Redesigning an Antibody Fv Against a Helical Face of a Rhodopseudomonas Toxin

The target was a toxin from Rhodopseudomonas, and the sequence shown may be a single domain of it. The binder was an antibody Fv, made of a heavy-chain variable domain (VH) and a light-chain variable domain (VL).

Target sequence: MARKFRLSEQAEADLNSIWRYIASADVRAANGQIDRLTEAMDLLAEAPLAGRARPEFGAQLRSFFLRGYTIFYVVTPGGIEIARVLHERMDIDPADFS

Starting binder, VH and VL: VH: QVQLVESGGNVVQPGRSLRLSCTASGFTFSDYLMHWVRQAPDKGLEWVAIISQNGRFKFYADSVKGRFTISRDNSKDTLYLQMNSLRAEDTAVYYCAKEVSAERFTGAMDVWGQGTTVTVSS VL: DIQMTQSPSTLSASVGDRVTITCRASQSVGNLLAWYQQKPGKAPKLLIYKASNLQSGVPSRFSGSGSGTEFTLTISGLQPDDFATYYCQQGKQTSTFGQGTKVEIK

Residues are numbered sequentially along each chain as shown, not by an antibody numbering scheme. The structures and the effects on binding described here are all computed: they are reasonable guesses from a structure prediction model, and nothing was measured.

The site posed a mixed chemical problem. It lay mostly on helices of the target, where greasy residues (Leu15, Trp19, Val27, Ile34) sat among polar and charged ones (Glu12, Asn16, Arg20, Asn31, Asp35), with small residues at Ala23, Ser24 and Ala25. A binder therefore had to cover nonpolar surface while giving the polar groups suitable partners. In the starting model, VH Leu33, Phe57 and Phe105 packed against target Trp19, VH Arg56 formed a salt bridge with target Asp35, and VH Gln53 and Asn54 hydrogen-bonded to target Asn31 and Asp35. VH Phe59 lay against target Glu12, Ala13 and Asn16. The backbones of VH Glu103 and Phe105 bonded to the target backbone at Val27 and Ala23, and the backbone of VL Gly91 bonded to target Arg20. This was the first working design.

1. The first candidate carried VH Arg104Gln, in CDR-H3. Arg104 had made only slight contact with target Ala23, Ser24, Ala25 and Val27. Applied to this binder, Arg104Gln was predicted to be detrimental to binding the target, and the working design was kept. In the model, Gln104 packed against target Ala25, and VH Ser52 and Phe59 moved onto Trp19, with Phe59 also reaching Arg20. However, the hydrogen bonds from VH Gln53, VH Asn54 and the VL Gly91 backbone were lost. Those losses may account for the result, though the contacts do not show why a change at position 104 would cause them.

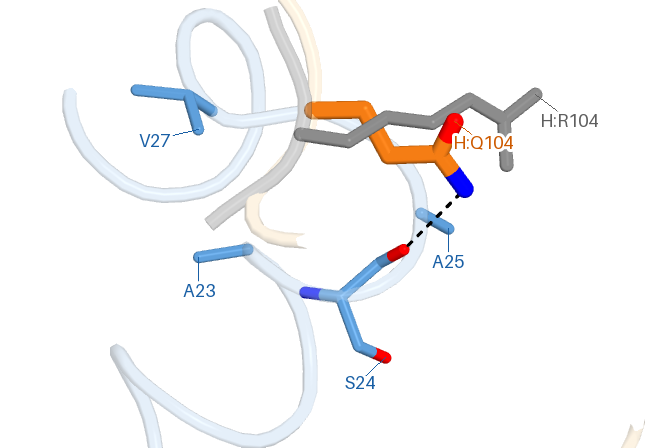
VH Arg104Gln beside target Ala23, Ser24, Ala25 and Val27, with the old side chain in gray, the new one in orange and the target residues in blue. In every panel, a dashed line is a polar contact in that particular model; the text follows the consensus of the predictions, so the two can differ.

2. The next candidate carried VH Leu33Tyr, in CDR-H1. Leu33 packed against target Trp19 and Val27, a nonpolar patch. Relative to the working design, Leu33Tyr was predicted to weaken the association with the target by a large margin, and it was not adopted. The model gave no reliable placement for Tyr33, so there were no new contacts to read. One inference is that the larger side chain, with its polar hydroxyl, was poorly accommodated where leucine had fitted.

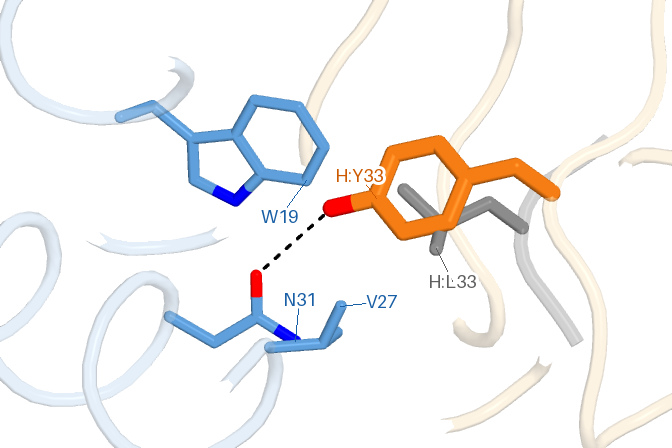
VH Leu33Tyr beside target Trp19, Val27 and Asn31.

3. The third candidate carried VH Asn54Lys, in CDR-H2. Asn54 hydrogen-bonded to target Asp35. In the Asn54Lys variant, recognition of the target was predicted to be much poorer, and the working design stood. Lys54 could not be placed with confidence. A positive charge near an aspartate might have been expected to help, so charge alone does not explain the result; the longer side chain may simply have fitted badly.

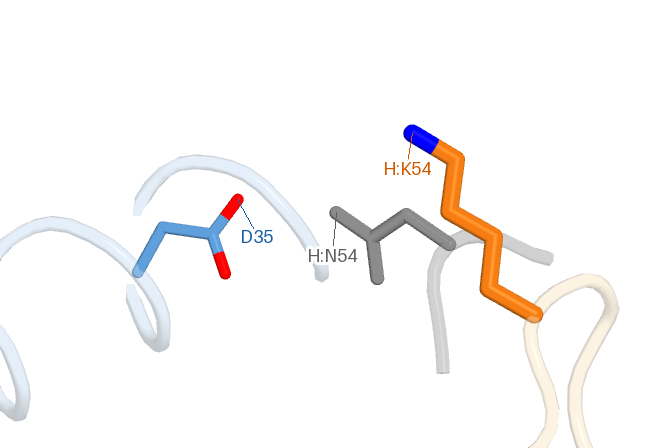
VH Asn54Lys beside target Asp35.

4. This candidate carried VH Phe105Leu, in CDR-H3. Phe105 packed against target Trp19, Arg20 and Ala23, and its backbone bonded to that of Ala23. If tested, Phe105Leu should come out about level with the working design, according to the prediction; it was not carried forward. Leu105 kept all of those contacts, which suggests that a nonpolar side chain was enough here without an aromatic ring. Elsewhere, VH Ser52 and Phe59 gained packing on Trp19, and Phe59 on Arg20, while Leu33 lost its packing on Val27 and the Gln53 and Asn54 hydrogen bonds disappeared.

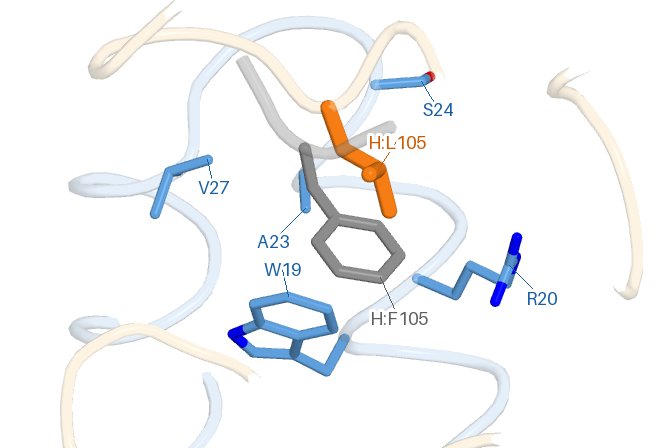
VH Phe105Leu beside target Trp19, Arg20, Ala23, Ser24 and Val27.

5. Here the mutation was VH Ser52Gly, in CDR-H2. Ser52 had only a marginal contact with target Asn31. The model suggested that Ser52Gly left affinity for the target lower than before, so the working design was unchanged. Gly52 made no lasting contact with the target. Having no side chain, glycine could offer nothing to the polar Asn31, which is a likely though unproven reason.

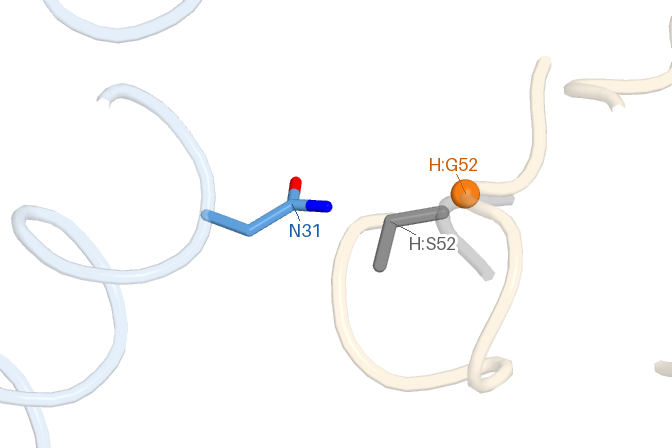
VH Ser52Gly beside target Asn31.

6. Another CDR-H2 position was changed in VH Phe59Gln. Phe59 packed against target Glu12, Ala13 and Asn16, a largely polar surface for an aromatic ring. The computed comment on Phe59Gln was that it seemed to help binding, and the mutation was carried forward into the working design. Gln59 still packed against Asn16 and now hydrogen-bonded to target Arg20. The gain plausibly came from matching a polar side chain to polar neighbors.

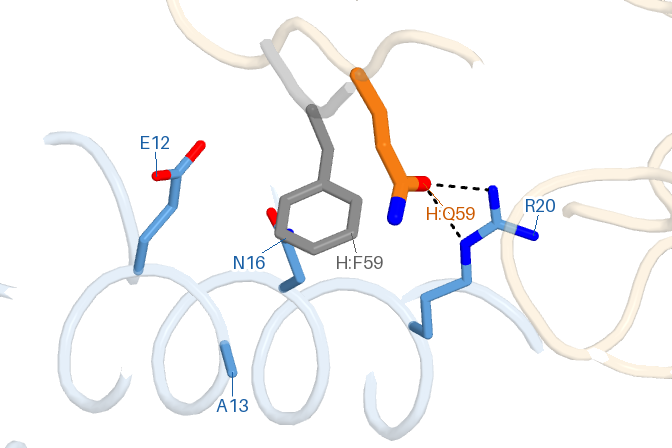
VH Phe59Gln beside target Glu12, Ala13, Asn16 and Arg20.

7. With Gln59 in place, this candidate added VH Ser52Asn. Ser52 still made only a marginal contact with target Asn31. Applied to this binder, Ser52Asn was predicted to be beneficial for binding the target, and it joined the working design. Asn52 both packed against Asn31 and hydrogen-bonded to it. The longer, polar side chain probably offered Asn31 a partner that serine had not.

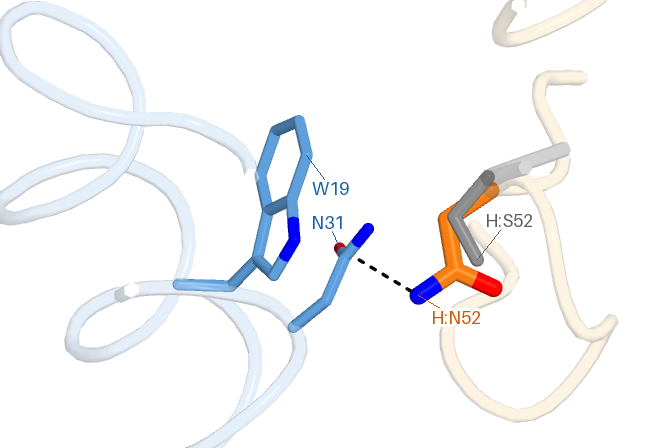
VH Ser52Asn beside target Trp19 and Asn31.

8. VH Gln59Glu then tested a charged version of the side chain at position 59. Gln59 packed against target Asn16 and hydrogen-bonded to Arg20. Relative to the working design, Gln59Glu was not predicted to alter the association with the target appreciably, and Gln59 was retained. Glu59 kept the packing on Asn16 and replaced the hydrogen bond with a salt bridge to Arg20. The benefit of the added charge may have been offset by the cost of stripping water from it.

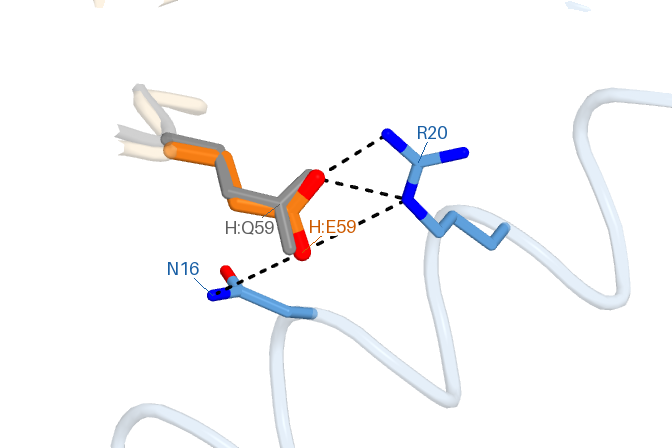
VH Gln59Glu beside target Asn16 and Arg20.

9. The next mutation was VH Arg104Tyr, at the CDR-H3 position that lightly touched target Ala23, Ser24, Ala25 and Val27. In the Arg104Tyr variant, recognition of the target was predicted to be essentially intact, and the working design kept Arg104. Tyr104 packed against target Ala25. That extra contact with a small residue was apparently worth little.

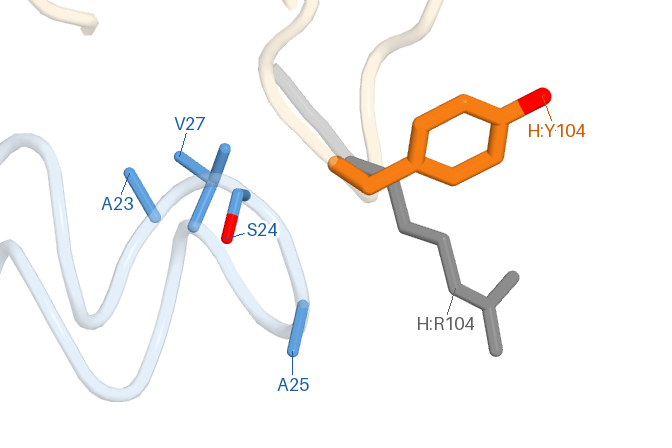
VH Arg104Tyr beside target Ala23, Ser24, Ala25 and Val27.

10. VH Arg104Trp placed a still larger aromatic side chain at the same position, where arginine made only its slight contacts. If tested, Arg104Trp should come out roughly level with the working design, by this prediction, and it was not adopted. Trp104 touched the same four target residues just as lightly. Its added bulk seems to have found no further surface to cover.

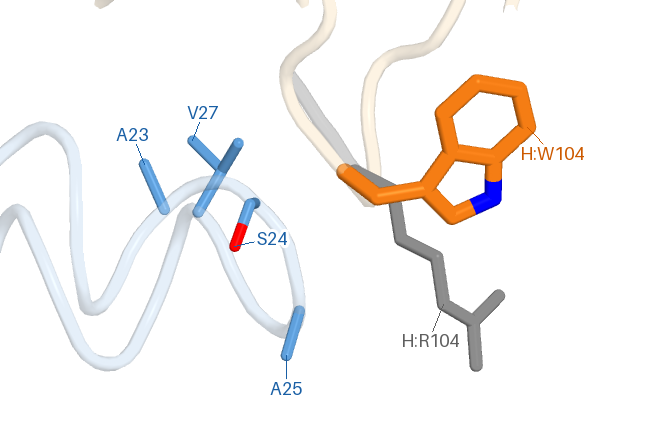
VH Arg104Trp beside target Ala23, Ser24, Ala25 and Val27.

11. VH Leu33Tyr was now examined in the updated working design, where Leu33 still packed against target Trp19 and Val27. The model suggested that Leu33Tyr left affinity for the target far lower than before, and Leu33 stayed. Tyr33 once more had no dependable position. The changes at positions 52 and 59 had not made tyrosine acceptable, in keeping with the inference that its size or polarity suited this nonpolar spot badly.

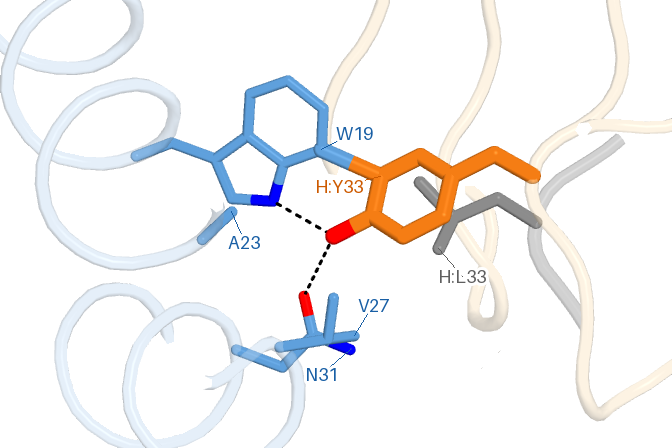
VH Leu33Tyr in the updated design, beside target Trp19, Ala23, Val27 and Asn31.

12. Attention passed to the light chain with VL Ser95Asp, in CDR-L3. Ser95 had no lasting contact with the target. The computed comment on Ser95Asp was that it seemed to help binding, and it was carried forward. Asp95 formed a salt bridge with target Arg20, while the hydrogen bond from the VL Thr94 backbone to Arg20 was lost. The pairing of opposite charges probably outweighed that loss.

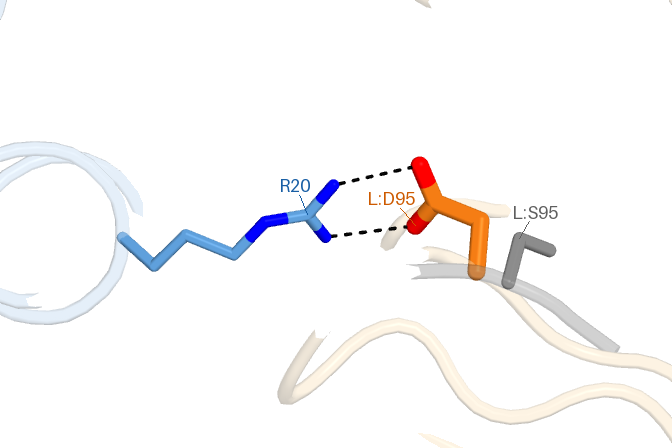
VL Ser95Asp beside target Arg20.

13. VH Glu103Gln altered a CDR-H3 residue whose listed contact was a hydrogen bond between its backbone and that of target Val27. Applied to this binder, Glu103Gln was predicted to be nearly neutral for binding the target, and Glu103 was kept. Gln103 made the same backbone bond. Since the side chain had no listed role, removing its charge plausibly mattered little.

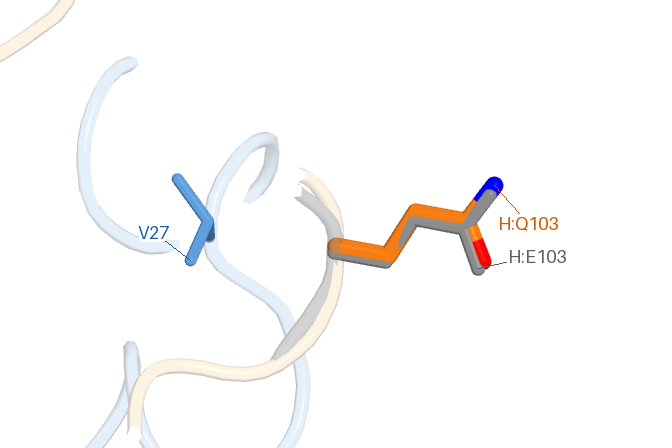
VH Glu103Gln beside target Val27.

14. VH Arg104Ser reduced the side chain at position 104 to a small polar one; arginine there still only grazed target Ala23, Ser24, Ala25 and Val27. Relative to the working design, Arg104Ser was not predicted to alter the association with the target noticeably, and it was left out. Ser104 kept the same faint contacts. The arginine side chain was probably contributing little.

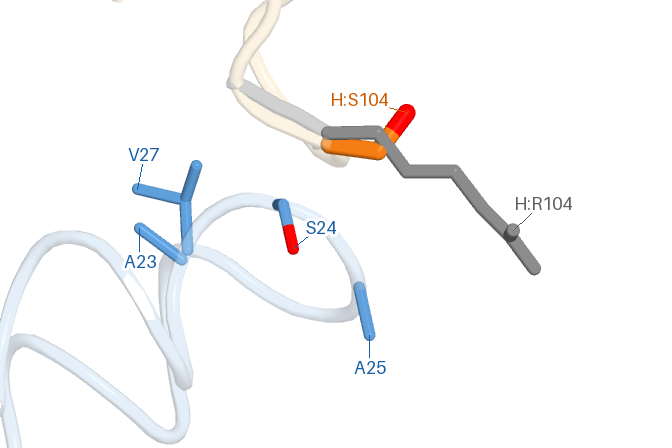
VH Arg104Ser beside target Ala23, Ser24, Ala25 and Val27.

15. VH Phe105Leu was re-examined in the current working design, where Phe105 packed against target Trp19, Arg20 and Ala23 and bonded to Ala23 through its backbone. In the Phe105Leu variant, recognition of the target was predicted to be about as good as before, and Phe105 was retained. Leu105 preserved every one of those contacts. VH Ile50 gained packing on Trp19 and Phe57 on Ile34, while the Asn54 hydrogen bond to Asp35 was lost. Nonpolar character again appeared to be sufficient.

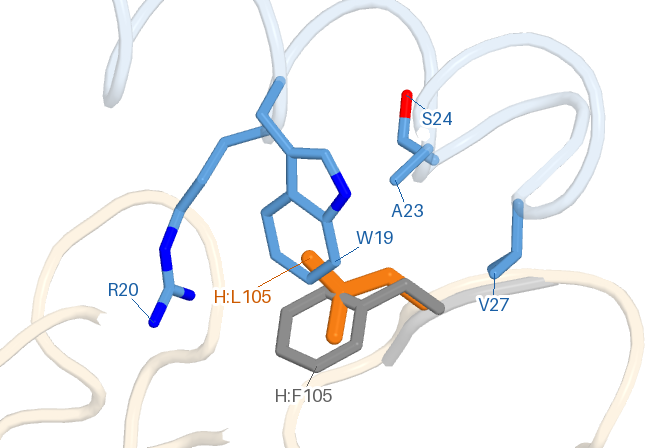
VH Phe105Leu in the updated design, beside target Trp19, Arg20, Ala23, Ser24 and Val27.

16. VL Asp95Ala removed the charged group that formed a salt bridge with target Arg20. If tested, Asp95Ala should come out behind the working design, according to the prediction, so Asp95 remained. Ala95 made no lasting contact, although the backbone hydrogen bond from VL Thr94 to Arg20 returned. This supports the inference that the acidic side chain itself was useful.

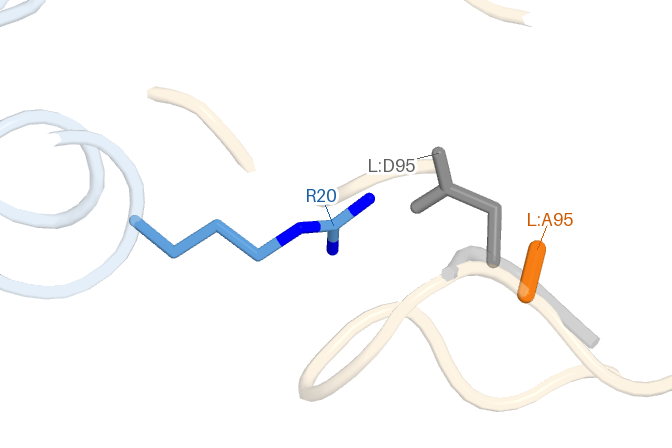
VL Asp95Ala beside target Arg20.

The best design overall was therefore the starting binder with VH Phe59Gln + VH Ser52Asn + VL Ser95Asp. It was predicted to bind far better than the starting design.

Final binder, VH and VL: VH: QVQLVESGGNVVQPGRSLRLSCTASGFTFSDYLMHWVRQAPDKGLEWVAIINQNGRFKQYADSVKGRFTISRDNSKDTLYLQMNSLRAEDTAVYYCAKEVSAERFTGAMDVWGQGTTVTVSS VL: DIQMTQSPSTLSASVGDRVTITCRASQSVGNLLAWYQQKPGKAPKLLIYKASNLQSGVPSRFSGSGSGTEFTLTISGLQPDDFATYYCQQGKQTDTFGQGTKVEIK

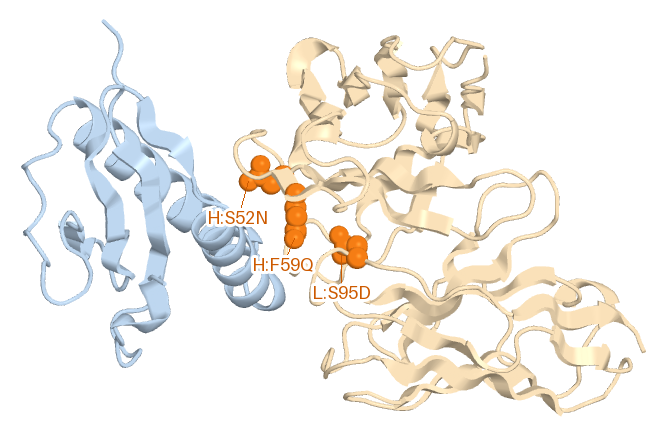
The whole final complex, with the target in pale blue, the binder in pale orange and the side chains that differ from the start shown as orange spheres.

What this target wants from a binder, as far as the predictions show, is a nonpolar core with well-matched polar partners around it. At VH position 33, facing Trp19 and Val27, they favor leucine and advise strongly against tyrosine. At VH position 105, against Trp19, Arg20 and Ala23, phenylalanine and leucine served about equally well, so a nonpolar side chain seems to be what counts.

Around that core, the predictions favor polar side chains that reach a partner. At VH position 52, asparagine suited Asn31 better than serine, and glycine fared worse than serine. At VH position 59, glutamine was preferred to phenylalanine, with glutamate about equal to glutamine. Arg20 also favored an acidic partner at VL position 95, where aspartate surpassed both serine and alanine. Opposite charges are no guarantee, however: lysine at VH position 54, near Asp35, was strongly disfavored, and asparagine is the safer choice there.

VH position 104 offers little to gain. Tyrosine, tryptophan and serine were all about neutral; glutamine looked worse, but it was tried only in the starting design, so the background may have mattered. At VH position 103 the backbone bond persisted with either glutamate or glutamine. VH Gln53, Arg56 and Phe57 and VL Gly91 also contact the target in the final model, but none was mutated, so their importance is inferred from contacts alone.